# Substitutions in a minibinder against a MazG domain protein

Target, a gammaproteobacterial MazG nucleotide pyrophosphohydrolase domain-containing protein (possibly one domain of it): MQKFGLDSLRSDKYSSLESEIVKEKATTLGRAGKRLQQAVDHYYANIDGAGETHRQSLINEVTDAVWALILQREFSGFCHQNLEWITEHYDVPPEAINRMGKQPHK

Starting minibinder, 84 residues: SIEEAFRRVEEDPSAVADLVRRVEELAPPGDREMERLILLLLGAADVYMEAVAAGGDPEELEETLDDIGFVLKMIRDRLRKLAQ

This is the structural model for those sequences.
């Protein structure tokens, strides 16, 4: 495998197909992370006083955002300990974690 | 620190190269996950610099900065694990 410097990657090779894939992965990862943070913030802002239907919607949005971020991390090559990483960096409500166990592909 | 280098990028986009150099200085040789993360950092940085050059509105610039910040979060986590 040929090794090349990061300066070369920035200036000459960034316009290549590989460069475009890396840009897409980076932006998609960032958006998934932001979605999760927003879902968590929305959950805690609204969960007290929520009726049952609203409560389920709040939990589902967090769970969906967790799955989306796991998927994007896997697509980017980070295939291990993703849930551990997420729970370390986001205050994911336990109910959303439990919901993942019941619908793992959702 | 990586945090101070990122704050300088928020103030001055030309500091992106210093941010990348800082991460490279901290990265242990031969760690494939760090190599992957550095490429992602370069990708996020390039999107940010393209938006700056195109005169993107403040919301677009903030979104691309947030993407850099997210990759830095993953980098800091990997560095912490490698130090254990």
């Amino acid at each position: 495998m040929q090794k090349f410097g990061l300066d070369s990657l920035r200036s000459d090779k960034y316009s290549s197909l590989e460069s475009e894939i890396v840009k897409e992965k980076a932006t998609t990862l960032g958006r998934a992370g932001k979605r999760l943070q927003q879902a968590v913030d929305h959950y805690y802002a609204n969960i007290d006083g929520a009726g049952e239907t609203h409560r389920q919607s709040l939990i589902n949005e967090v769970t969906d955002a967790v799955w989306a971020l796991i998927l994007q991390r896997e697509f980017s090559g980070f295939c291990h300990q993703n849930l551990e990483w997420i729970t370390e960096h986001y205050d994911v409500p336990p109910e959303a974690i439990n919901r993942m166990g019941k619908q793992p592909h959702k | 620190s990586i945090e101070e280098a990122f704050r300088r990028v928020e103030e001055d986009p030309s500091a992106v190269a210093d941010l990348v150099r800082r991460v490279e200085e901290l990265a242990p040789p031969g760690d494939r996950e760090m190599e992957r993360l550095i490429l992602l950092l370069l990708g996020a940085a390039d999107v940010y610099m393209e938006a700056v050059a195109a005169g993107g509105d403040p919301e677009e610039l903030e979104e691309t900065l947030d993407d850099i910040g997210f990759v830095l979060k993953m980098i800091r986590d990997r560095l912490r694990k490698l130090a254990q």

The site is largely helical. It includes a nonpolar patch formed by the target's Ala26, Leu29, Gly30, Phe78 and Trp85, along with the charged Arg10, Lys23, Lys34 and Glu88. The starting binder meets it with helices 3 and 4. All structures and binding effects here are predictions from modeled interfaces, and none is measured.

Every substitution is made in the binder, and each mutant is built on and compared with the running best, initially the starting design.

## Leu42Asp, Glu63Lys and Phe70Tyr

If we introduce Leu42Asp, Glu63Lys and Phe70Tyr, predicted binding becomes far looser. In helix 3, Asp42 gives up the leucine's packing on the target's Leu9 and Arg10, where a carboxylate is probably a poor replacement. In helix 4, Tyr70 keeps most of the phenylalanine's contacts but loses the target's Leu69, and Lys63 has no steady partner. The mutant is dropped.

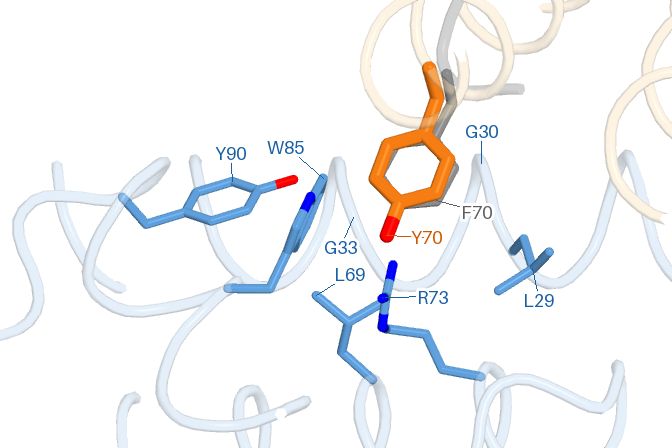
Phe70Tyr near the target's Leu29, Leu69 and Trp85, with the old side chain gray, the new one orange and target residues blue. Throughout, dashed lines are the polar contacts of just the one model drawn; only those that persist from model to model count as bonds in the text.

## Val20Ile, Val71Ile and Lys73Met

The modeled complex suggests that Val20Ile, Val71Ile and Lys73Met together tighten binding. Ile20 in helix 2 and Ile71 in helix 4 reach the target's Leu9 and Leu29, respectively, where the valines had no steady contact. Met73 packs on the target's Trp85 and His89 as lysine did, but without a charge, which may suit those rings. This becomes the running best.

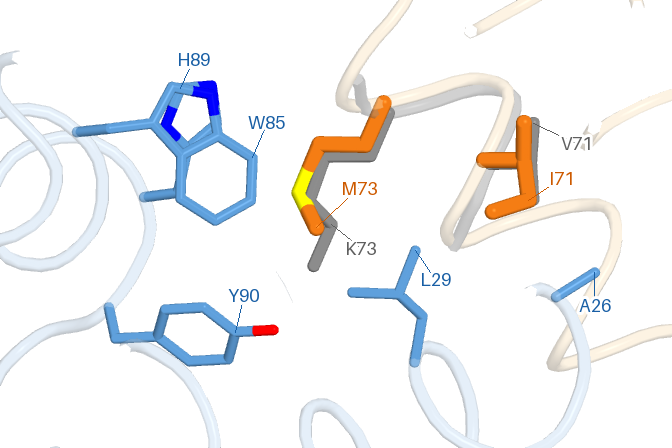
Lys73Met and Val71Ile with the target's Leu29, Trp85 and His89.

## Arg36Tyr, Phe70Met and Arg80Lys

For the Arg36Tyr, Phe70Met and Arg80Lys mutant, predicted affinity falls sharply. Tyr36 gains a hydrogen bond to the backbone of the target's Ser76. However, Met70 loses the target's Leu29, Gly33 and Leu69, and the shorter Lys80 loses arginine's salt bridge to the target's Glu88. Either loss in helix 4 could matter, and the mutant is set aside.

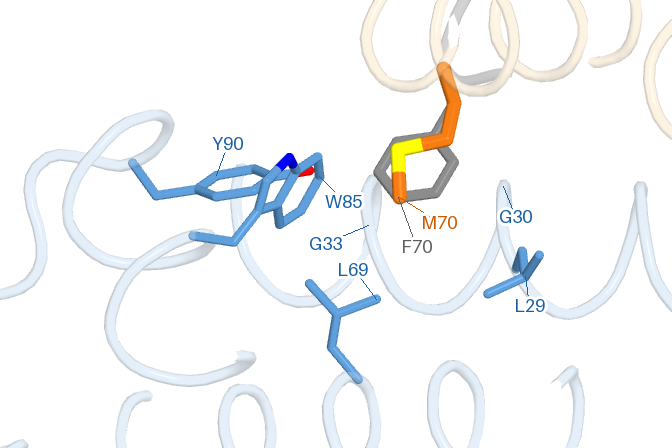
Phe70Met beside the target's Leu29, Gly30, Leu69 and Trp85.

## Leu40Asn, Gly43Ser and Arg80Lys

With Leu40Asn, Gly43Ser and Arg80Lys, we see far looser predicted binding, and the mutant is discarded. No reliable complex emerges, so only the old contacts can guide us. Leu40, in helix 3, packs on the target's Lys25, Ala26, Leu29 and Phe78, a mostly nonpolar setting that plausibly disfavors an amide. The other substitutions may contribute.

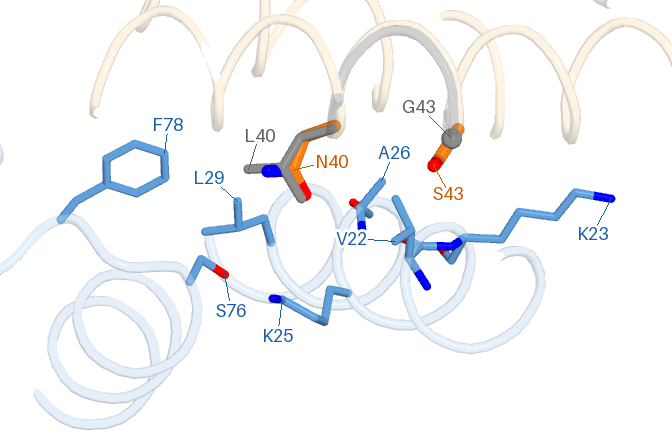
Leu40Asn and Gly43Ser with the target's Val22, Ala26, Leu29 and Phe78.

## Ile20Val

Modeling suggests that the reversion Ile20Val leaves binding about the same. Valine now also packs on the target's Leu9, so the extra carbon appears dispensable, and the earlier gain more likely comes from Ile71, Met73 or both. The running best keeps Ile20.

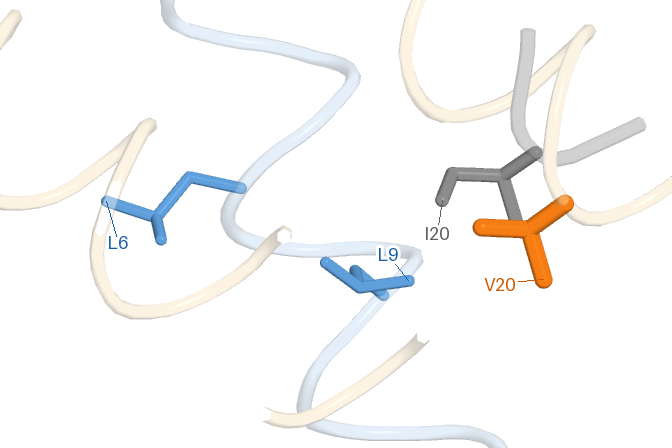
Ile20Val next to the target's Leu6 and Leu9.

## Glu33Arg, Arg36Phe and Glu63Leu

For the Glu33Arg, Arg36Phe and Glu63Leu mutant, computed affinity falls. Phe36 trades the target's Gly77 for Lys25 and Ser76, and Leu63 packs on the target's Lys34. Meanwhile, both position 33 and the binder's Leu40 lose their packing on the target's Phe78, which may outweigh the new contacts. None of the three is kept.

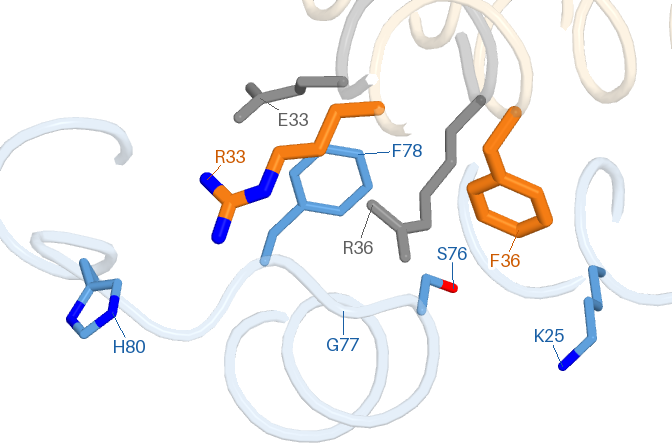
Arg36Phe and Glu33Arg around the target's Ser76, Gly77 and Phe78.

## Gly43Ala

If we introduce Gly43Ala, predicted binding holds steady. The glycine in helix 3 only grazes the target, whereas the added methyl packs on its Val22 and Lys23. Lost binder contacts with the target's Leu6, Leu9 and Leu29 may offset this. Gly43 stays.

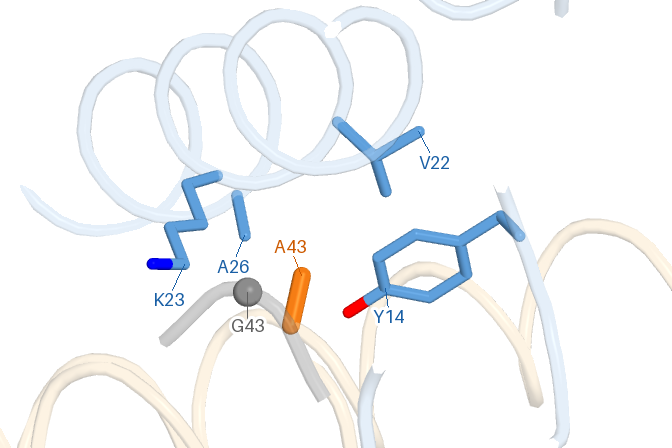
Gly43Ala facing the target's Tyr14, Val22, Lys23 and Ala26.

## Val47Leu, Glu63Gly and Asp66Tyr

The modeled complex suggests that Val47Leu, Glu63Gly and Asp66Tyr leave binding essentially unchanged. Tyr66 replaces a salt bridge to the target's Lys34 with a hydrogen bond to its backbone and packing on Gly30, Gly33 and Lys34, perhaps an even exchange. Leu47 keeps the target's Lys23 but loses Thr27, and position 63 remains marginal. The running best stands.

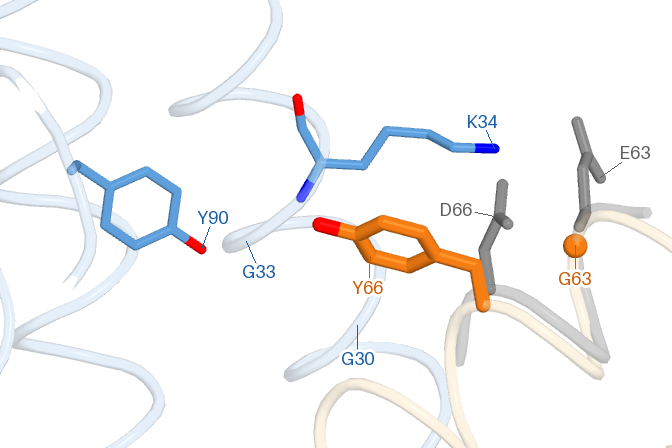
Asp66Tyr and Glu63Gly near the target's Gly30, Gly33 and Lys34.

## Arg36His

For the Arg36His mutant, predicted affinity stays level. Histidine retains the target's Phe78 and exchanges packing on Gly77 for a hydrogen bond to the Ser76 backbone. This loop apparently does not require arginine, although Arg36 is retained.

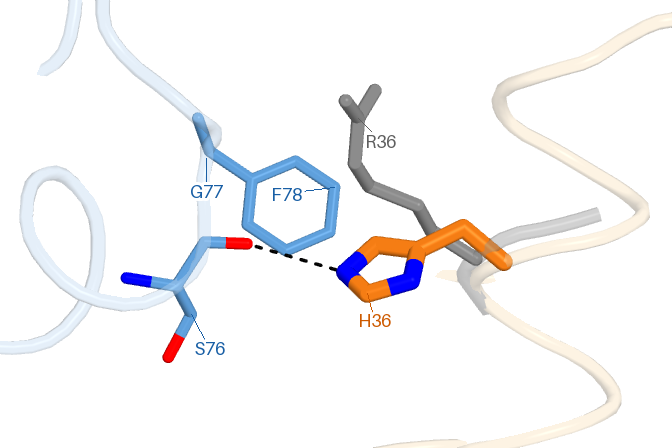
Arg36His against the target's Ser76, Gly77 and Phe78.

## Leu40Ala, Ile71Gln and Arg80Leu

Introducing Leu40Ala, Ile71Gln and Arg80Leu loosens predicted binding greatly, and the model cannot place the binder reliably. Leu40 and Ile71 both pack on the target's Leu29, so shortening one and making the other polar probably uncovers that patch. Leu80 also cannot form a salt bridge to the target's Glu88. The effects cannot be separated, and the mutant is dropped.

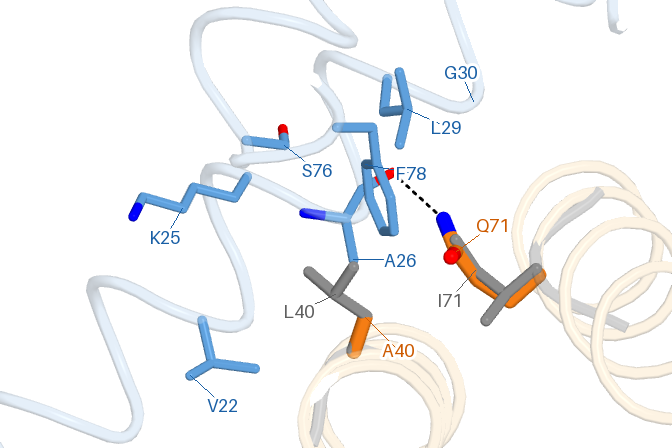
Leu40Ala and Ile71Gln with the target's Ala26, Leu29 and Phe78.

## Leu37Ser

Modeling suggests that Leu37Ser tightens binding. Leucine in helix 3 packs on the target's Phe78 and serine hardly reaches it, so the local contacts do not explain the gain. Elsewhere, the binder's Met73 gains the target's Tyr90 and its Lys81 pairs with the target's Glu88, perhaps because the binder settles differently. This becomes the running best.

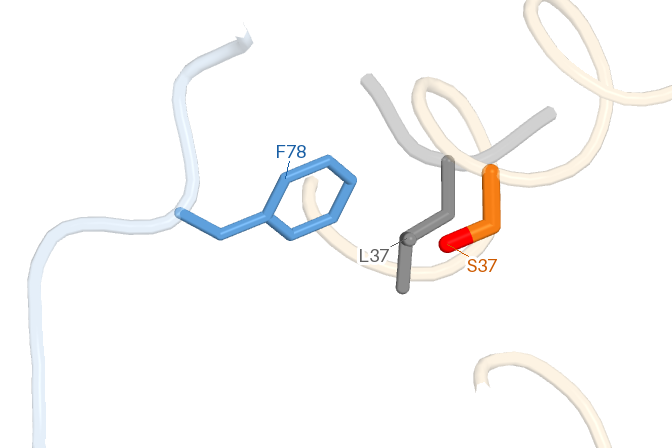
Leu37Ser beside the target's Phe78.

## Arg21Lys, Leu40Gln and Asp67His

For the Arg21Lys, Leu40Gln and Asp67His mutant, predicted affinity falls steeply, with no dependable binding pose. Arg21 is peripheral, while Asp67 rests on the target's Thr27 and Gly30, and Leu40 on its Lys25, Ala26 and Phe78. Loss of the leucine is the common thread with the other unplaced mutants, although it never occurs alone. Nothing is carried forward.

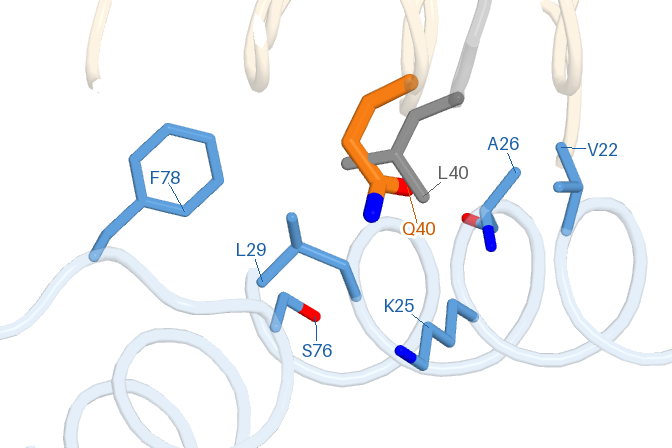
Leu40Gln among the target's Lys25, Ala26, Leu29 and Phe78.

## Phe70Arg

If we introduce Phe70Arg, we see steady predicted binding. Arginine leaves the target's Leu29 and Trp85 but still lies across Gly30 and Gly33, reaches Lys34 and hydrogen-bonds to Tyr90. These contacts may compensate for the lost ring, which is therefore not indispensable in the model. Phe70 remains.

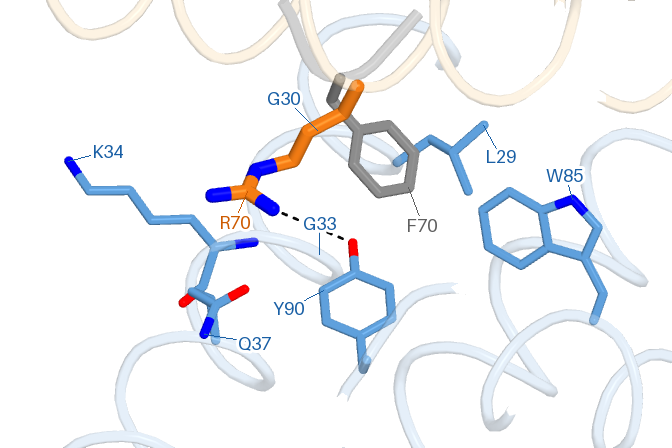
Phe70Arg with the target's Gly30, Gly33, Lys34, Trp85 and Tyr90.

## Val16Ser, Leu42Ile and Asp77Ser

The modeled complex suggests that Val16Ser, Leu42Ile and Asp77Ser tighten binding. Where Leu42 packs only on the target's Leu9, Ile42 also meets Leu6, Arg10, Lys13 and Tyr14. Ser77, in helix 4, keeps the hydrogen bond to the target's Trp85 while removing a negative charge near its Glu88. Ser16 makes little contact. Broader packing and reduced repulsion are both plausible causes, and all three substitutions enter the running best.

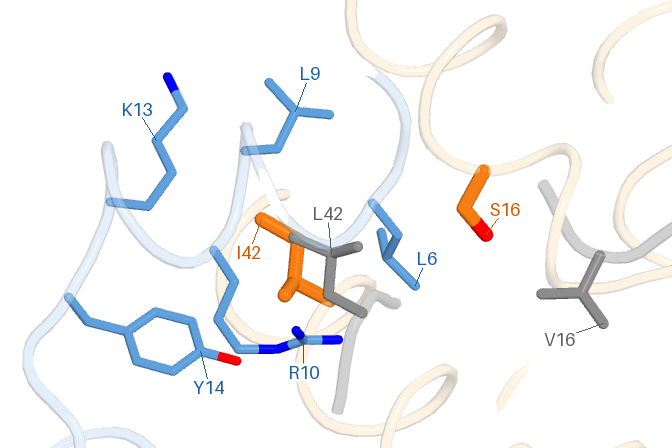
Leu42Ile and Val16Ser with the target's Leu6, Leu9, Arg10, Lys13 and Tyr14.

## Ala17Glu

For the Ala17Glu mutant, computed affinity stays level. Alanine in helix 2 packs on the target's Gly5, and glutamate adds a hydrogen bond to that backbone and packing on Leu9. A bond at this edge may gain little over one to water. Ala17 is kept.

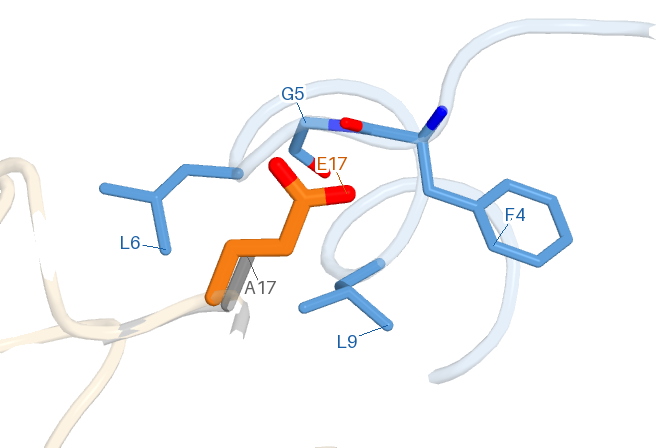
Ala17Glu near the target's Gly5, Leu6 and Leu9.

## Ala44Asp, Asp46Tyr and Phe70Met

With Ala44Asp, Asp46Tyr and Phe70Met, predicted binding is far looser. Asp44 puts a charge near the target's Ala26. Tyr46 gains hydrogen bonds to the target's Asp7 but forfeits aspartate's salt bridge to Arg10 and hydrogen bond to Tyr14. Met70 keeps only the target's Trp85, without the replacement contacts arginine finds. Any of these could contribute, and the mutant is dropped.

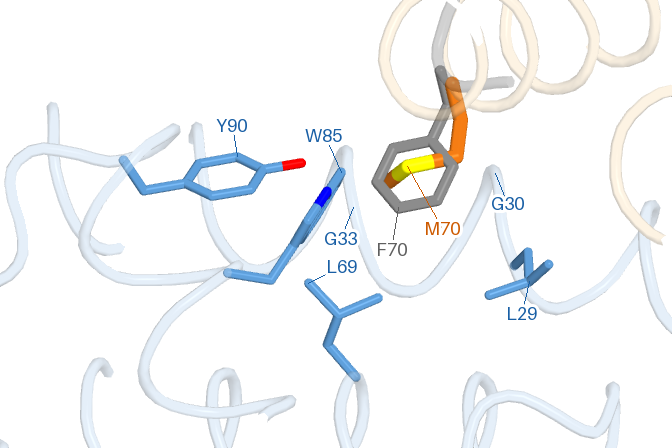
Phe70Met with the target's Leu29, Gly30, Gly33, Leu69 and Trp85.

## The final design

The overall best carries Val16Ser, Val20Ile, Leu37Ser, Leu42Ile, Val71Ile, Lys73Met and Asp77Ser. It is predicted to bind far better than the start, with a confidently modeled interface.

Final sequence: SIEEAFRRVEEDPSASADLIRRVEELAPPGDREMERSILLLIGAADVYMEAVAAGGDPEELEETLDDIGFILMMIRSRLRKLAQ

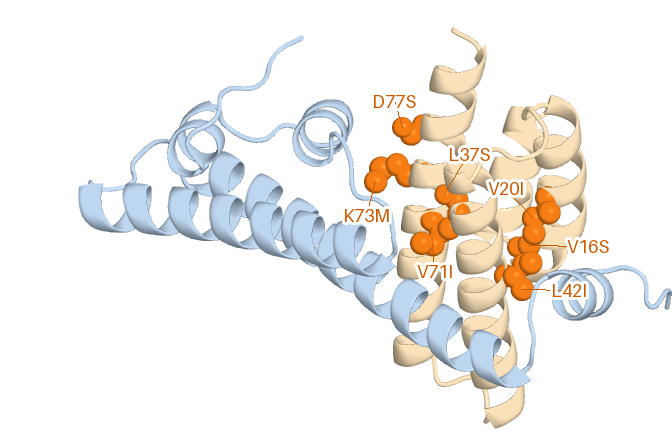
The final complex, with the target pale blue, the binder pale orange and side chains that differ from the start as orange spheres.

## What the target wants from a binder

The predictions favor nonpolar coverage of the target's Leu29, Phe78 and Trp85, supplied by the binder's Leu40, Phe70, Ile71, Met73 and Met74. Position 70 accepts phenylalanine or arginine, while tyrosine and methionine appear only in much weaker predicted binders that carry other substitutions. A branched nonpolar residue, Ile42, covers the target's Leu6 to Tyr14 stretch.

Around this core, the favored design has acidic residues at binder positions 46, 50 and 66, facing the target's Arg10, Lys23 and Lys34. It has a neutral hydrogen-bonding residue at 77, arginine at 80 and the small serine at 37. Binder positions 17, 20, 36 and 43 tolerate the single substitutions tried, without predicted benefit.

The predictions caution against small or polar residues at binder position 40, aspartate at 42 or 44, and replacing Asp46 or Arg80, although each warning rests on combined substitutions.